# Mutational analysis of an antibody Fv against a DUF3006 protein

The target was a DUF3006 domain-containing protein from Eubacteriales: MNELCILDRWEGDTAVIEVTDEEDRTHWQKADRSELPPDAREGDVLTRSGQSWQVDQAATAARREKMARRLARLKNRGNP

The starting Fv, numbered sequentially along its heavy (H:) and light (L:) chains, was: VH: EVTLKESGPALVKPTQTLTLTCTFSGFSLSTRGIRVGWIRQPPGKALEWLANIGSKDRKHYNPSLKNRLTISKDTSKNQVVLTMTNMDPVDTATYYCARDEHSIFDVWGQGTMVTVSS VL: DIQMTQSPSSLSASVGDRVTITCLASEDIYDALAWYQQKPGKAPKLLIYAADLLQSGVPSRFSGSGSGTDYTLTISSLQPEDFATYYCQQGYRSSPTFGGGTKVEIK

Backbone model:
């Protein structure tokens, strides 16, 4: 499965999930709050497990670290 | 406010190439999940998706029409251009551009009627 | 390609009636379904996305339901301004495709 799933936002008790396929097409999927772990937060990378979602802790951490490193490089570009 | 507007010829002869321009405002094609799409509707008939274009110049085409369609963008002008080759009277339709927001079309232009006739 | 079969092709109803329109996908589309309203001479207007999420500014008498391959648009109490043609559209993958439309006529 080569889809990237990201928790985009909450609309009440409905999680709105951005799903991106291998062709870079995107669409929305929905999940009830009960279908996600209680610690899921916006920006988390998700994987499907049966009828529920799980946070991919490694992918989430890697994505957040990659973004943090890119930000740090951009802040430092103006200093020799 | 998000707007889109189609422009192009109202009359095209068979075999000619149609060029349509969508001028949009109020959003950027650099935003993830945001695209501009083209949809047509023959008189009295259903809607048919043609193509879209989004960030990083990623493009998609209706496979039944892929050899006839080309889509491009000019982000400095907020424009998307569709060309369709070898026009035929069956291609007579209203052509719409619309904002493609995660594969749904949440804002539409008013449409432009294109008649293909001798 | 995912085919969308919409029924009925037309219907007549009175103001105040509950109206339902169905849309069948040729394969699972995982709630990636939108509903549009189109009035004569106008562009379509988005009503519902993700099968049951109401677009901003759309009256609450419109609702969507369904899952898998079977989806329904409901108008709980038909109003005179609801005279229009309604289209479903899948956006799951490959090319977006539309249903054939349902023309709703007010008696």
């Amino acid at each position: 499965m080569n889809e990237l799933c990201i928790l985009d936002r909450w609309e009440g008790d409905t999680a709105v999930i951005e799903v991106t396929d291998e062709e870079d097409r995107t669409h929305w999927q929905k999940a009830d709050r009960s279908e996600l772990p209680p610690d899921a937060r916006e920006g988390d990378v998700l994987t499907r497990s049966g009828q529920s979602w799980q946070v991919d802790q490694a992918a989430t951490a890697a994505r957040r670290e990659k973004m943090a490193r890119r930000l740090a490089r951009l802040k430092n570009r103006g200093n020799p | 406010e998000v707007t889109l507007k189609e422009s192009g010829p109202a009359l095209v002869k068979p075999t000619q190439t149609l060029t349509l321009t969508c001028t949009f405002s109020g959003f950027s094609l650099s935003t993830r999940g945001i695209r501009v799409g083209w949809i047509r509707q023959p008189p009295g008939k259903a809607l048919e998706w043609l193509a879209n274009i989004g960030s990083k110049d990623r493009k998609h085409y209706n496979p039944s029409l892929k050899n006839r369609l080309t889509i491009s963008k000019d982000t400095s002008k907020n424009q998307v251009v569709l060309t369709m080759t070898n026009m035929d009277p069956v291609d007579t339709a209203t052509y719409y551009c619309a904002r493609d927001e995660h594969s749904i079309f949440d804002v539409w232009g008013q449409g432009t009627m294109v008649t293909v006739s001798s | 390609d995912i085919q969308m079969t919409q029924s009925p092709s037309s219907l007549s109803a009175s103001v105040g009636d509950r109206v339902t329109i169905t849309c069948l996908a040729s394969e699972d589309i995982y709630d990636a379904l939108a509903w549009y309203q189109q009035k004569p001479g106008k562009a379509p207007k988005l009503l519902i996305y993700a099968a049951d999420l109401l677009q901003s500014g759309v009256p609450s008498r419109f609702s969507g339901s369904g899952s898998g391959t079977d989806y329904t648009l409901t108008i709980s109490s038909l109003q005179p301004e609801d005279f229009a043609t309604y289209y479903c559209q899948q956006g799951y993958r490959s090319s977006p495709t539309f249903g054939g439309g349902t023309k709703v006529e007010i008696k």

All structures and effects on binding came from computation rather than experiment.

## 1. L:Y30R and L:P96L

The mutant carrying L:Y30R and L:P96L ranked higher than the starting design and became the current lead. In CDR-L1, L:Tyr30 had only grazed target Gln29, whereas the arginine lay against it and formed a salt bridge with target Glu3. Neither proline nor leucine at L:96, in CDR-L3, made a lasting target contact. The long, cationic arginine offered the more visible explanation, although the mutations were not tested separately.

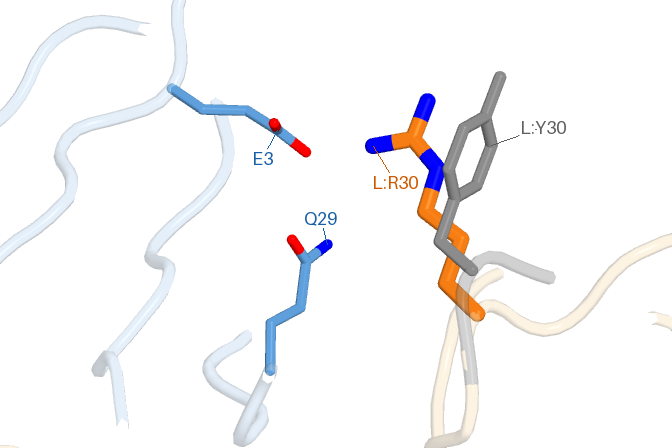
L:Y30R beside target Glu3 and Gln29, with the old side chain in gray, the new one in orange and target residues in blue. Throughout, dashed lines are the polar contacts of just the one model drawn; the text goes by what most predictions agree on, which may be fewer bonds.

## 2. H:S30D, H:H60N and L:R30Y

Combining H:S30D, H:H60N and L:R30Y gave a large predicted loss. In the current lead, H:His60 of CDR-H2 hydrogen-bonded to the backbone of target Glu23 and rested against target Arg25, while H:Ser30 of CDR-H1 had no stable partner. The mutant could not be placed reliably on the target. Losing the histidine ring and the L:Arg30 salt bridge may both have contributed.

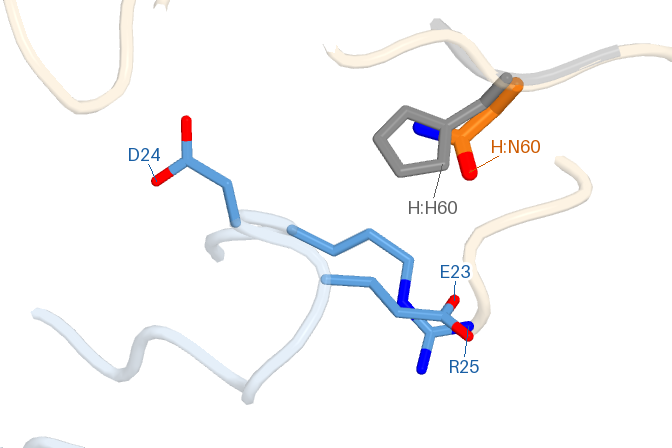
H:H60N with target Glu23, Asp24 and Arg25.

## 3. L:D52S

On its own, L:D52S made the Fv more likely to bind, by the model, and it was carried forward. This CDR-L2 mutation exchanged a salt bridge with target Lys30 for marginal contact with the same residue, so the contacts did not explain the gain. One possibility was that the ion pair had not repaid the cost of stripping water from the carboxylate.

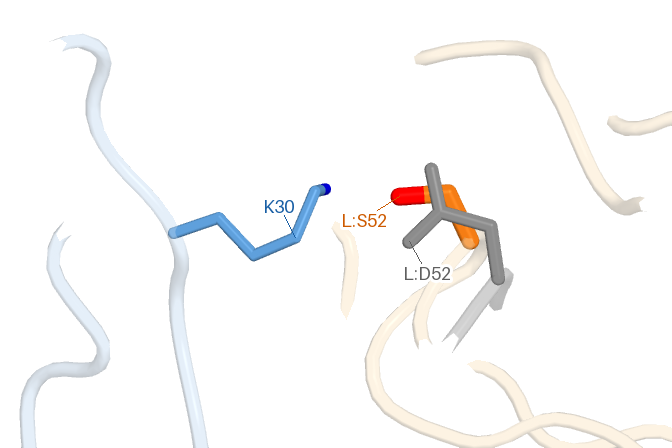
L:D52S next to target Lys30.

## 4. H:R32M and H:E101W

With H:R32M and H:E101W, the design ranked far lower than the current lead. H:Arg32 in CDR-H1 had formed a salt bridge with target Glu18 and a hydrogen bond to target Thr20, neither of which methionine replaced. In CDR-H3, H:Trp101 still lay against target Trp28 but lacked the glutamate's hydrogen bond to it. Elsewhere, H:Arg35 lost its salt bridge with target Asp24 and L:Ala50 released target Lys30, suggesting a disturbance that spread across both chains.

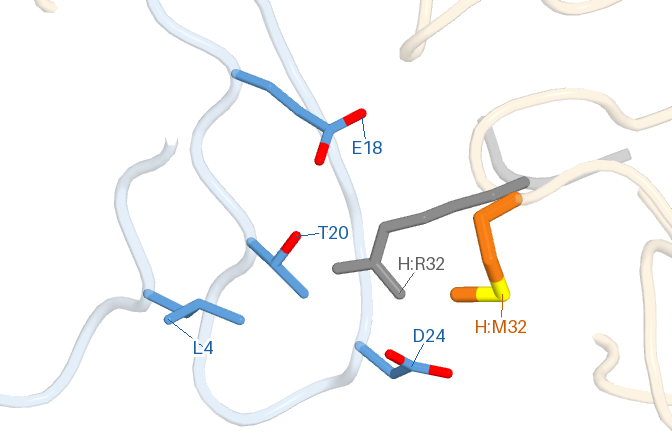
H:R32M with target Leu4, Glu18, Thr20 and Asp24.

## 5. H:S30D, H:H60W and L:L53S

Together, H:S30D, H:H60W and L:L53S produced a predicted gain, and all three entered the current lead. In CDR-L2, L:Leu53 had simply leaned on target Lys30, whereas serine hydrogen-bonded to both Lys30 and Glu11 of the target. A small hydroxyl plausibly suited this charged patch better than a hydrocarbon. H:Trp60 hydrogen-bonded to target Glu23 and offered target Arg25 a larger aromatic surface, while H:Asp30 found no regular partner.

Nearby, H:Arg35 settled against target Arg25 despite their like charges, and H:Arg32 lost its bonds to target Glu18 and Thr20. The gain could not be assigned to any one mutation.

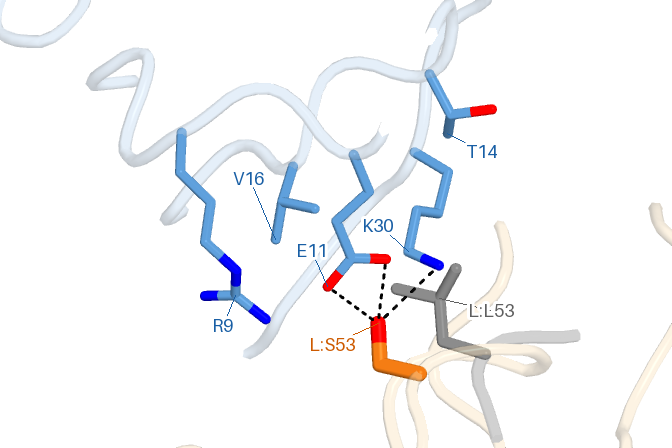
L:L53S among target Arg9, Glu11, Thr14, Val16 and Lys30.

## 6. H:H102Y and L:A50Y

The pair H:H102Y and L:A50Y was expected to hurt severely. H:His102 in CDR-H3 had hydrogen-bonded to target Glu18 while nestling against target Thr26, His27 and Trp28. L:Ala50 in CDR-L2 had touched the same tryptophan and bonded through its backbone to target Lys30. No dependable complex emerged for the mutant, perhaps because one or both of these close-fitting sites lacked room for tyrosine.

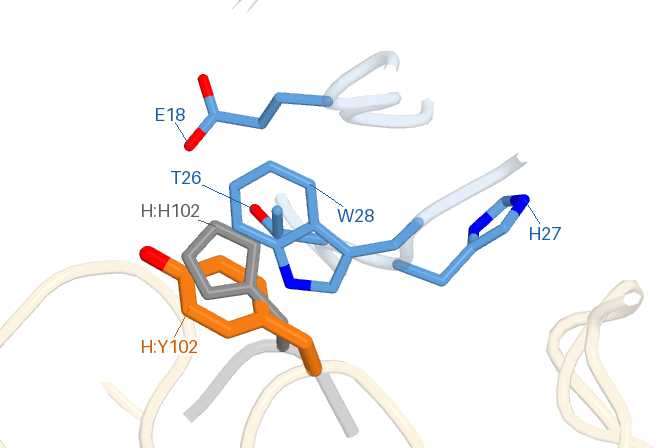
H:H102Y with target Glu18, Thr26, His27 and Trp28.

## 7. L:R30E, L:G91A and L:Y92N

A mutant bearing L:R30E, L:G91A and L:Y92N was far less likely to bind, by the model. In the current lead, the CDR-L3 backbone at L:Gly91 and L:Tyr92 hydrogen-bonded to target Arg25, the tyrosine met target His27, and L:Arg30 lay along target Gln29. The mutant's placement was uncertain. Charge reversal, reduced backbone freedom and removal of an aromatic ring were all possible causes.

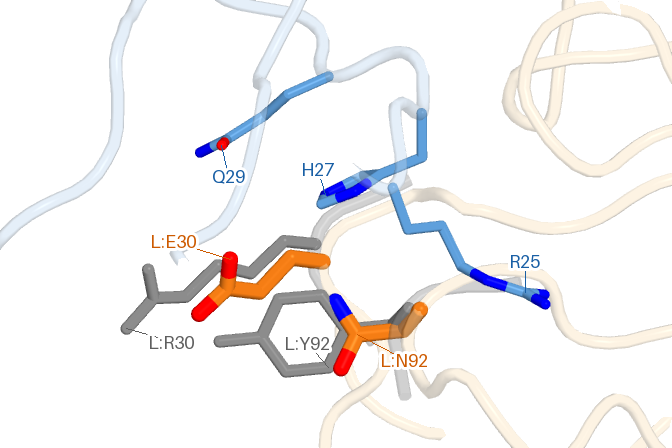
L:R30E and L:Y92N with target Arg25, His27 and Gln29.

## 8. H:W60N and L:R30Y

Introducing H:W60N with L:R30Y led to a large predicted loss. Asparagine was probably too small to reproduce the indole's contacts with target Glu23 and Arg25, and tyrosine at L:30 had scarcely reached target Gln29 in the starting design. As with mutant 2, which shared both residues, no trustworthy binding geometry was obtained, and their effects remained entangled.

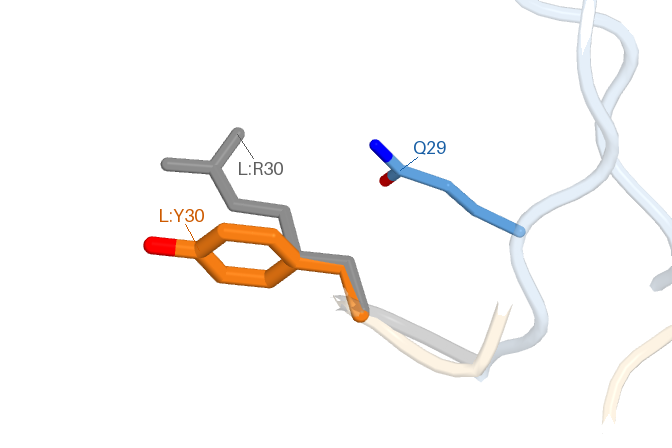
L:R30Y beside target Gln29.

## 9. H:W60N and L:S52D

Pairing H:W60N with L:S52D yielded a design that ranked far lower. In the current lead, L:Ser52 hydrogen-bonded to target Lys30, and mutant 3 had already favored serine over aspartate there. The complex could not be modelled with confidence, as was true of each mutant containing H:Asn60. That pattern suggested a need for a ring against target Arg25, although asparagine was never tested alone.

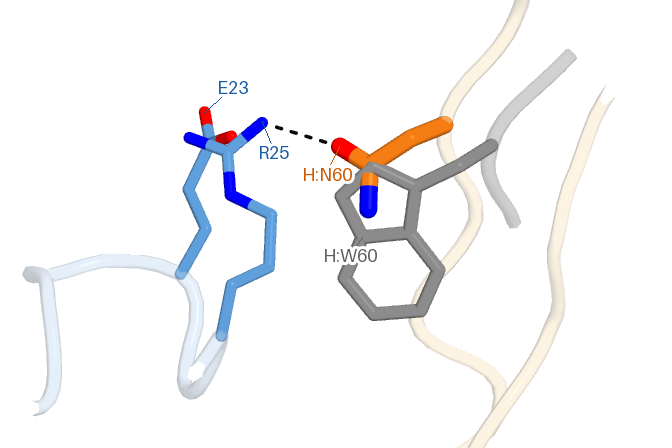
H:W60N with target Glu23 and Arg25.

## 10. H:K56L, H:H102N and L:Y49W

The combination of H:K56L, H:H102N and L:Y49W was expected to hurt greatly. Leucine removed the salt bridge between H:Lys56 of CDR-H2 and target Asp24. At framework position L:49, tryptophan contacted target Val16 and Trp28 but gave up the tyrosine's hydrogen bond to target Arg9. H:Asn102 kept the histidine's partners and added a hydrogen bond to target Thr26. The contacts therefore pointed toward H:56 and L:49, without clearing H:102.

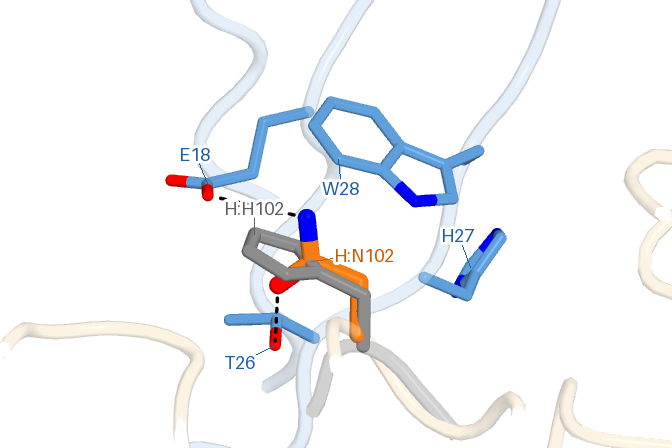
H:H102N with target Glu18, Thr26, His27 and Trp28.

## 11. H:E101N and L:S53T

H:E101N and L:S53T together made binding much less likely, by the model. Neither H:Glu101 in the current lead nor its replacement engaged the target consistently. L:Thr53 retained the hydrogen bond to target Lys30 but lost that to target Glu11, and H:Ser103 no longer bonded to target Arg25. Threonine's extra methyl group may have misdirected its hydroxyl, though an indirect effect of H:Asn101 on CDR-H3 was also possible.

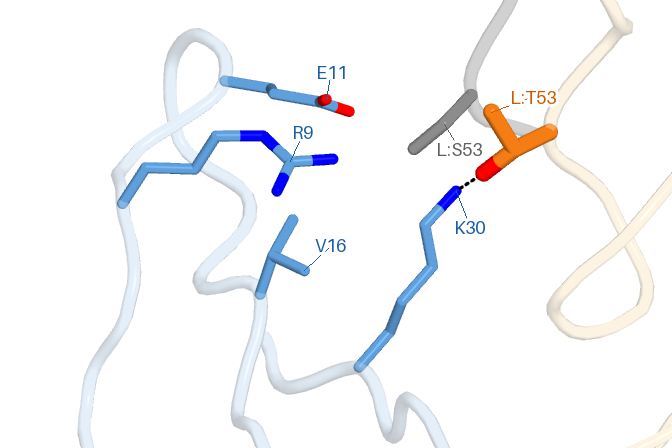
L:S53T with target Arg9, Glu11, Val16 and Lys30.

## 12. L:S52E

The single mutation L:S52E caused a large predicted loss. Serine's hydrogen bond to target Lys30 disappeared, and glutamate formed no persistent contact despite its complementary charge. The heavy chain's contacts also shifted: H:Arg32 regained target Glu18 and Thr20, while H:Trp60 and H:Ser103 lost hydrogen bonds to target Glu23 and Arg25, respectively. Together with mutant 3, this implied that L:52 suited a small, neutral side chain better than either acid.

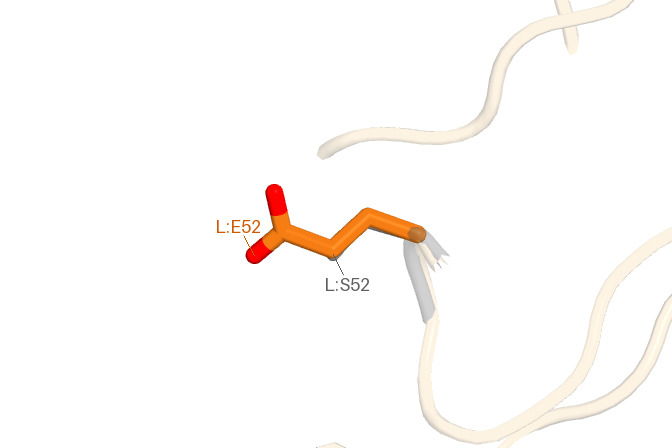
L:S52E, with the old binder laid onto the new pose and no target residue near enough to be drawn.

## 13. L:R30A and L:R93K

The mutant with L:R30A and L:R93K ranked far lower than the current lead. Alanine still touched target Gln29, and lysine at L:93 in CDR-L3 only brushed target Arg25, as arginine had. L:Asp31 ceased to rest on target Lys30, while H:Arg32 recovered its bonds to target Glu18 and Thr20. These modest changes did not account for so large a loss.

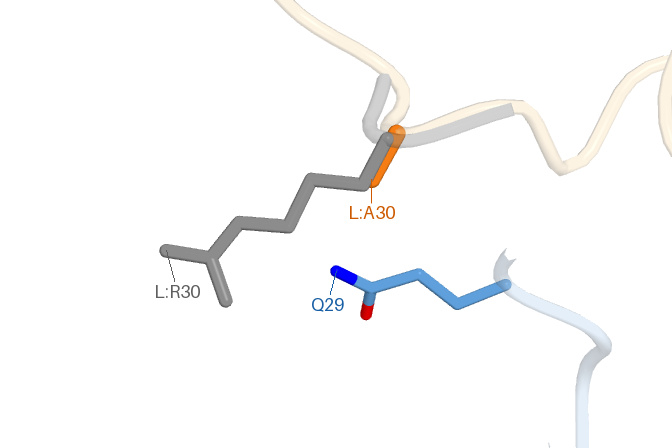
L:R30A beside target Gln29.

## 14. H:I104L and L:D31S

H:I104L with L:D31S was expected to help, and this mutant became the current lead. In CDR-L1, L:Ser31 stayed against target Lys30 without the aspartate's hydrogen bond to its backbone. Instead, L:Arg30 formed a main-chain hydrogen bond with that backbone, and L:Ala50 closed against the lysine. Contacts from L:Ala32 and L:Tyr92 to target His27 were lost, as was the bond from H:Trp60 to target Glu23.

In CDR-H3, H:104 remained at the fringe of target Trp28. The smaller serine may have let CDR-L1 settle closer, but its contribution was not isolated.

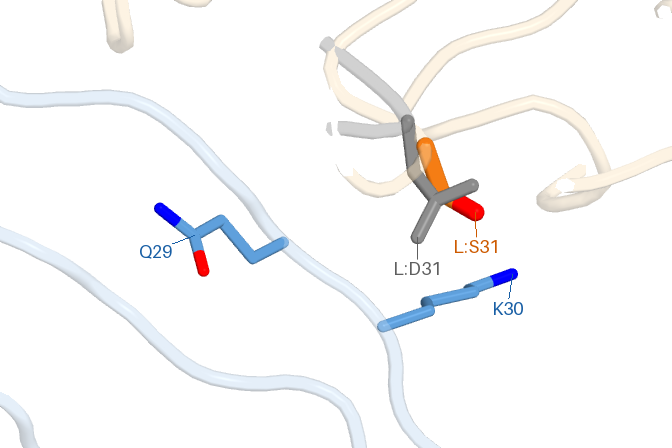
L:D31S with target Gln29 and Lys30.

## 15. L:R30K and L:S53R

Adding L:R30K and L:S53R resulted in a large predicted loss. Lysine preserved the charge of L:Arg30, which had lain against target Gln29 and near target Arg48. Arginine at L:53 was the more drastic change, putting a bulky cation where serine had linked target Glu11 and Lys30. Crowding and repulsion by that lysine were plausible, but the mutant gave no reliable structure in which to check them.

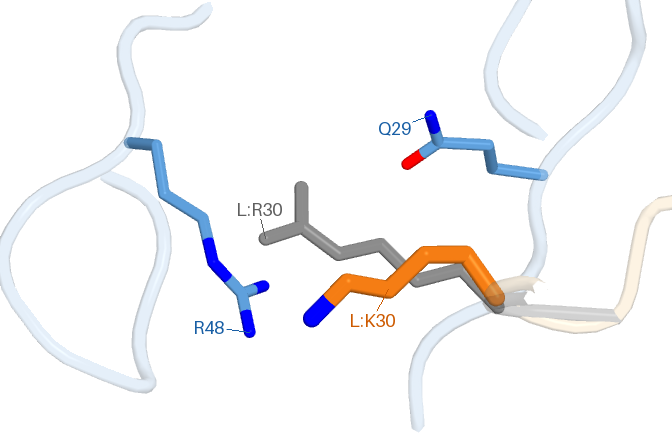
L:R30K with target Gln29 and Arg48, the mutant being laid onto the earlier design's pose.

## 16. H:H102I, L:R30L and L:Y92F

With H:H102I, L:R30L and L:Y92F, the Fv was far less likely to bind, by the model. Isoleucine could not supply the histidine's hydrogen bond to target Glu18, and leucine put a nonpolar group where arginine had met target Gln29. Phenylalanine could in principle have kept the backbone bond to target Arg25. The mutant's position on the target was unresolved, so lost polarity remained a tentative explanation.

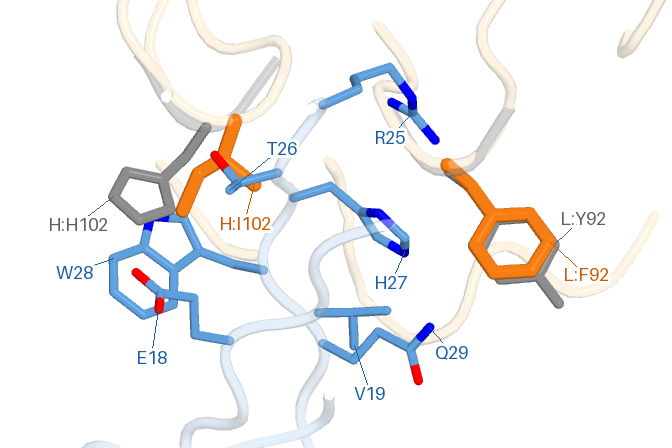
H:H102I and L:Y92F laid onto the earlier design's pose, with target residues including Glu18, Arg25, His27 and Trp28.

## Preferences of the target

Mutant 14 was the best design overall, ranking far higher than the start with a confidently predicted interface. It carried H:S30D, H:H60W, H:I104L, L:Y30R, L:D31S, L:D52S, L:L53S and L:P96L.

Its sequence was: VH: EVTLKESGPALVKPTQTLTLTCTFSGFSLDTRGIRVGWIRQPPGKALEWLANIGSKDRKWYNPSLKNRLTISKDTSKNQVVLTMTNMDPVDTATYYCARDEHSLFDVWGQGTMVTVSS VL: DIQMTQSPSSLSASVGDRVTITCLASEDIRSALAWYQQKPGKAPKLLIYAASSLQSGVPSRFSGSGSGTDYTLTISSLQPEDFATYYCQQGYRSSLTFGGGTKVEIK

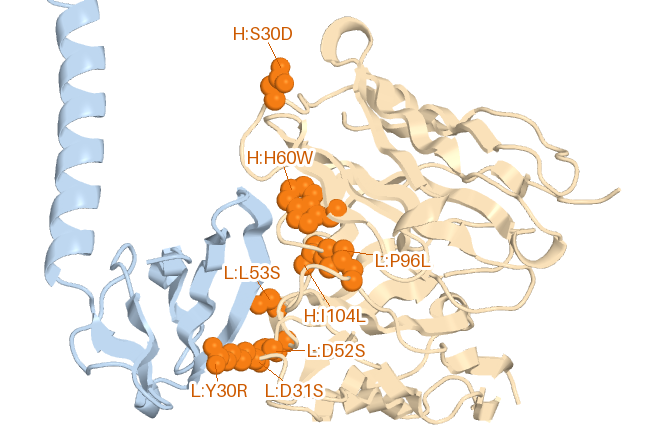
The final complex, with the target in pale blue, the binder in pale orange and side chains differing from the start as orange spheres.

The predictions favored a binder that followed the target from Glu23 to Lys30 and surrounded that lysine with small, neutral residues: L:Ser31, L:Ala50, L:Ser52 and L:Ser53, the last also reaching target Glu11. Only the preference at L:52 rested on single mutations.

Elsewhere they favored rings with polar groups: H:Trp60 against target Glu23 and Arg25, H:His102 at target Glu18 and Trp28, and L:Tyr49 at target Arg9 and Trp28. Arginine was preferred at L:30, where every mutant that replaced it ranked far lower, though always with other mutations present. H:Arg32 and H:Arg58 supplied positive charge for target Asp24, while H:Ser103 and the backbone of L:Gly91 and L:Tyr92 held target Arg25.

The predictions disfavored acids at L:52, however attractive a salt bridge to target Lys30 appeared. Less certainly, they argued against side chains larger than alanine at L:50 or serine at L:53, asparagine at H:60, and replacement of H:His102.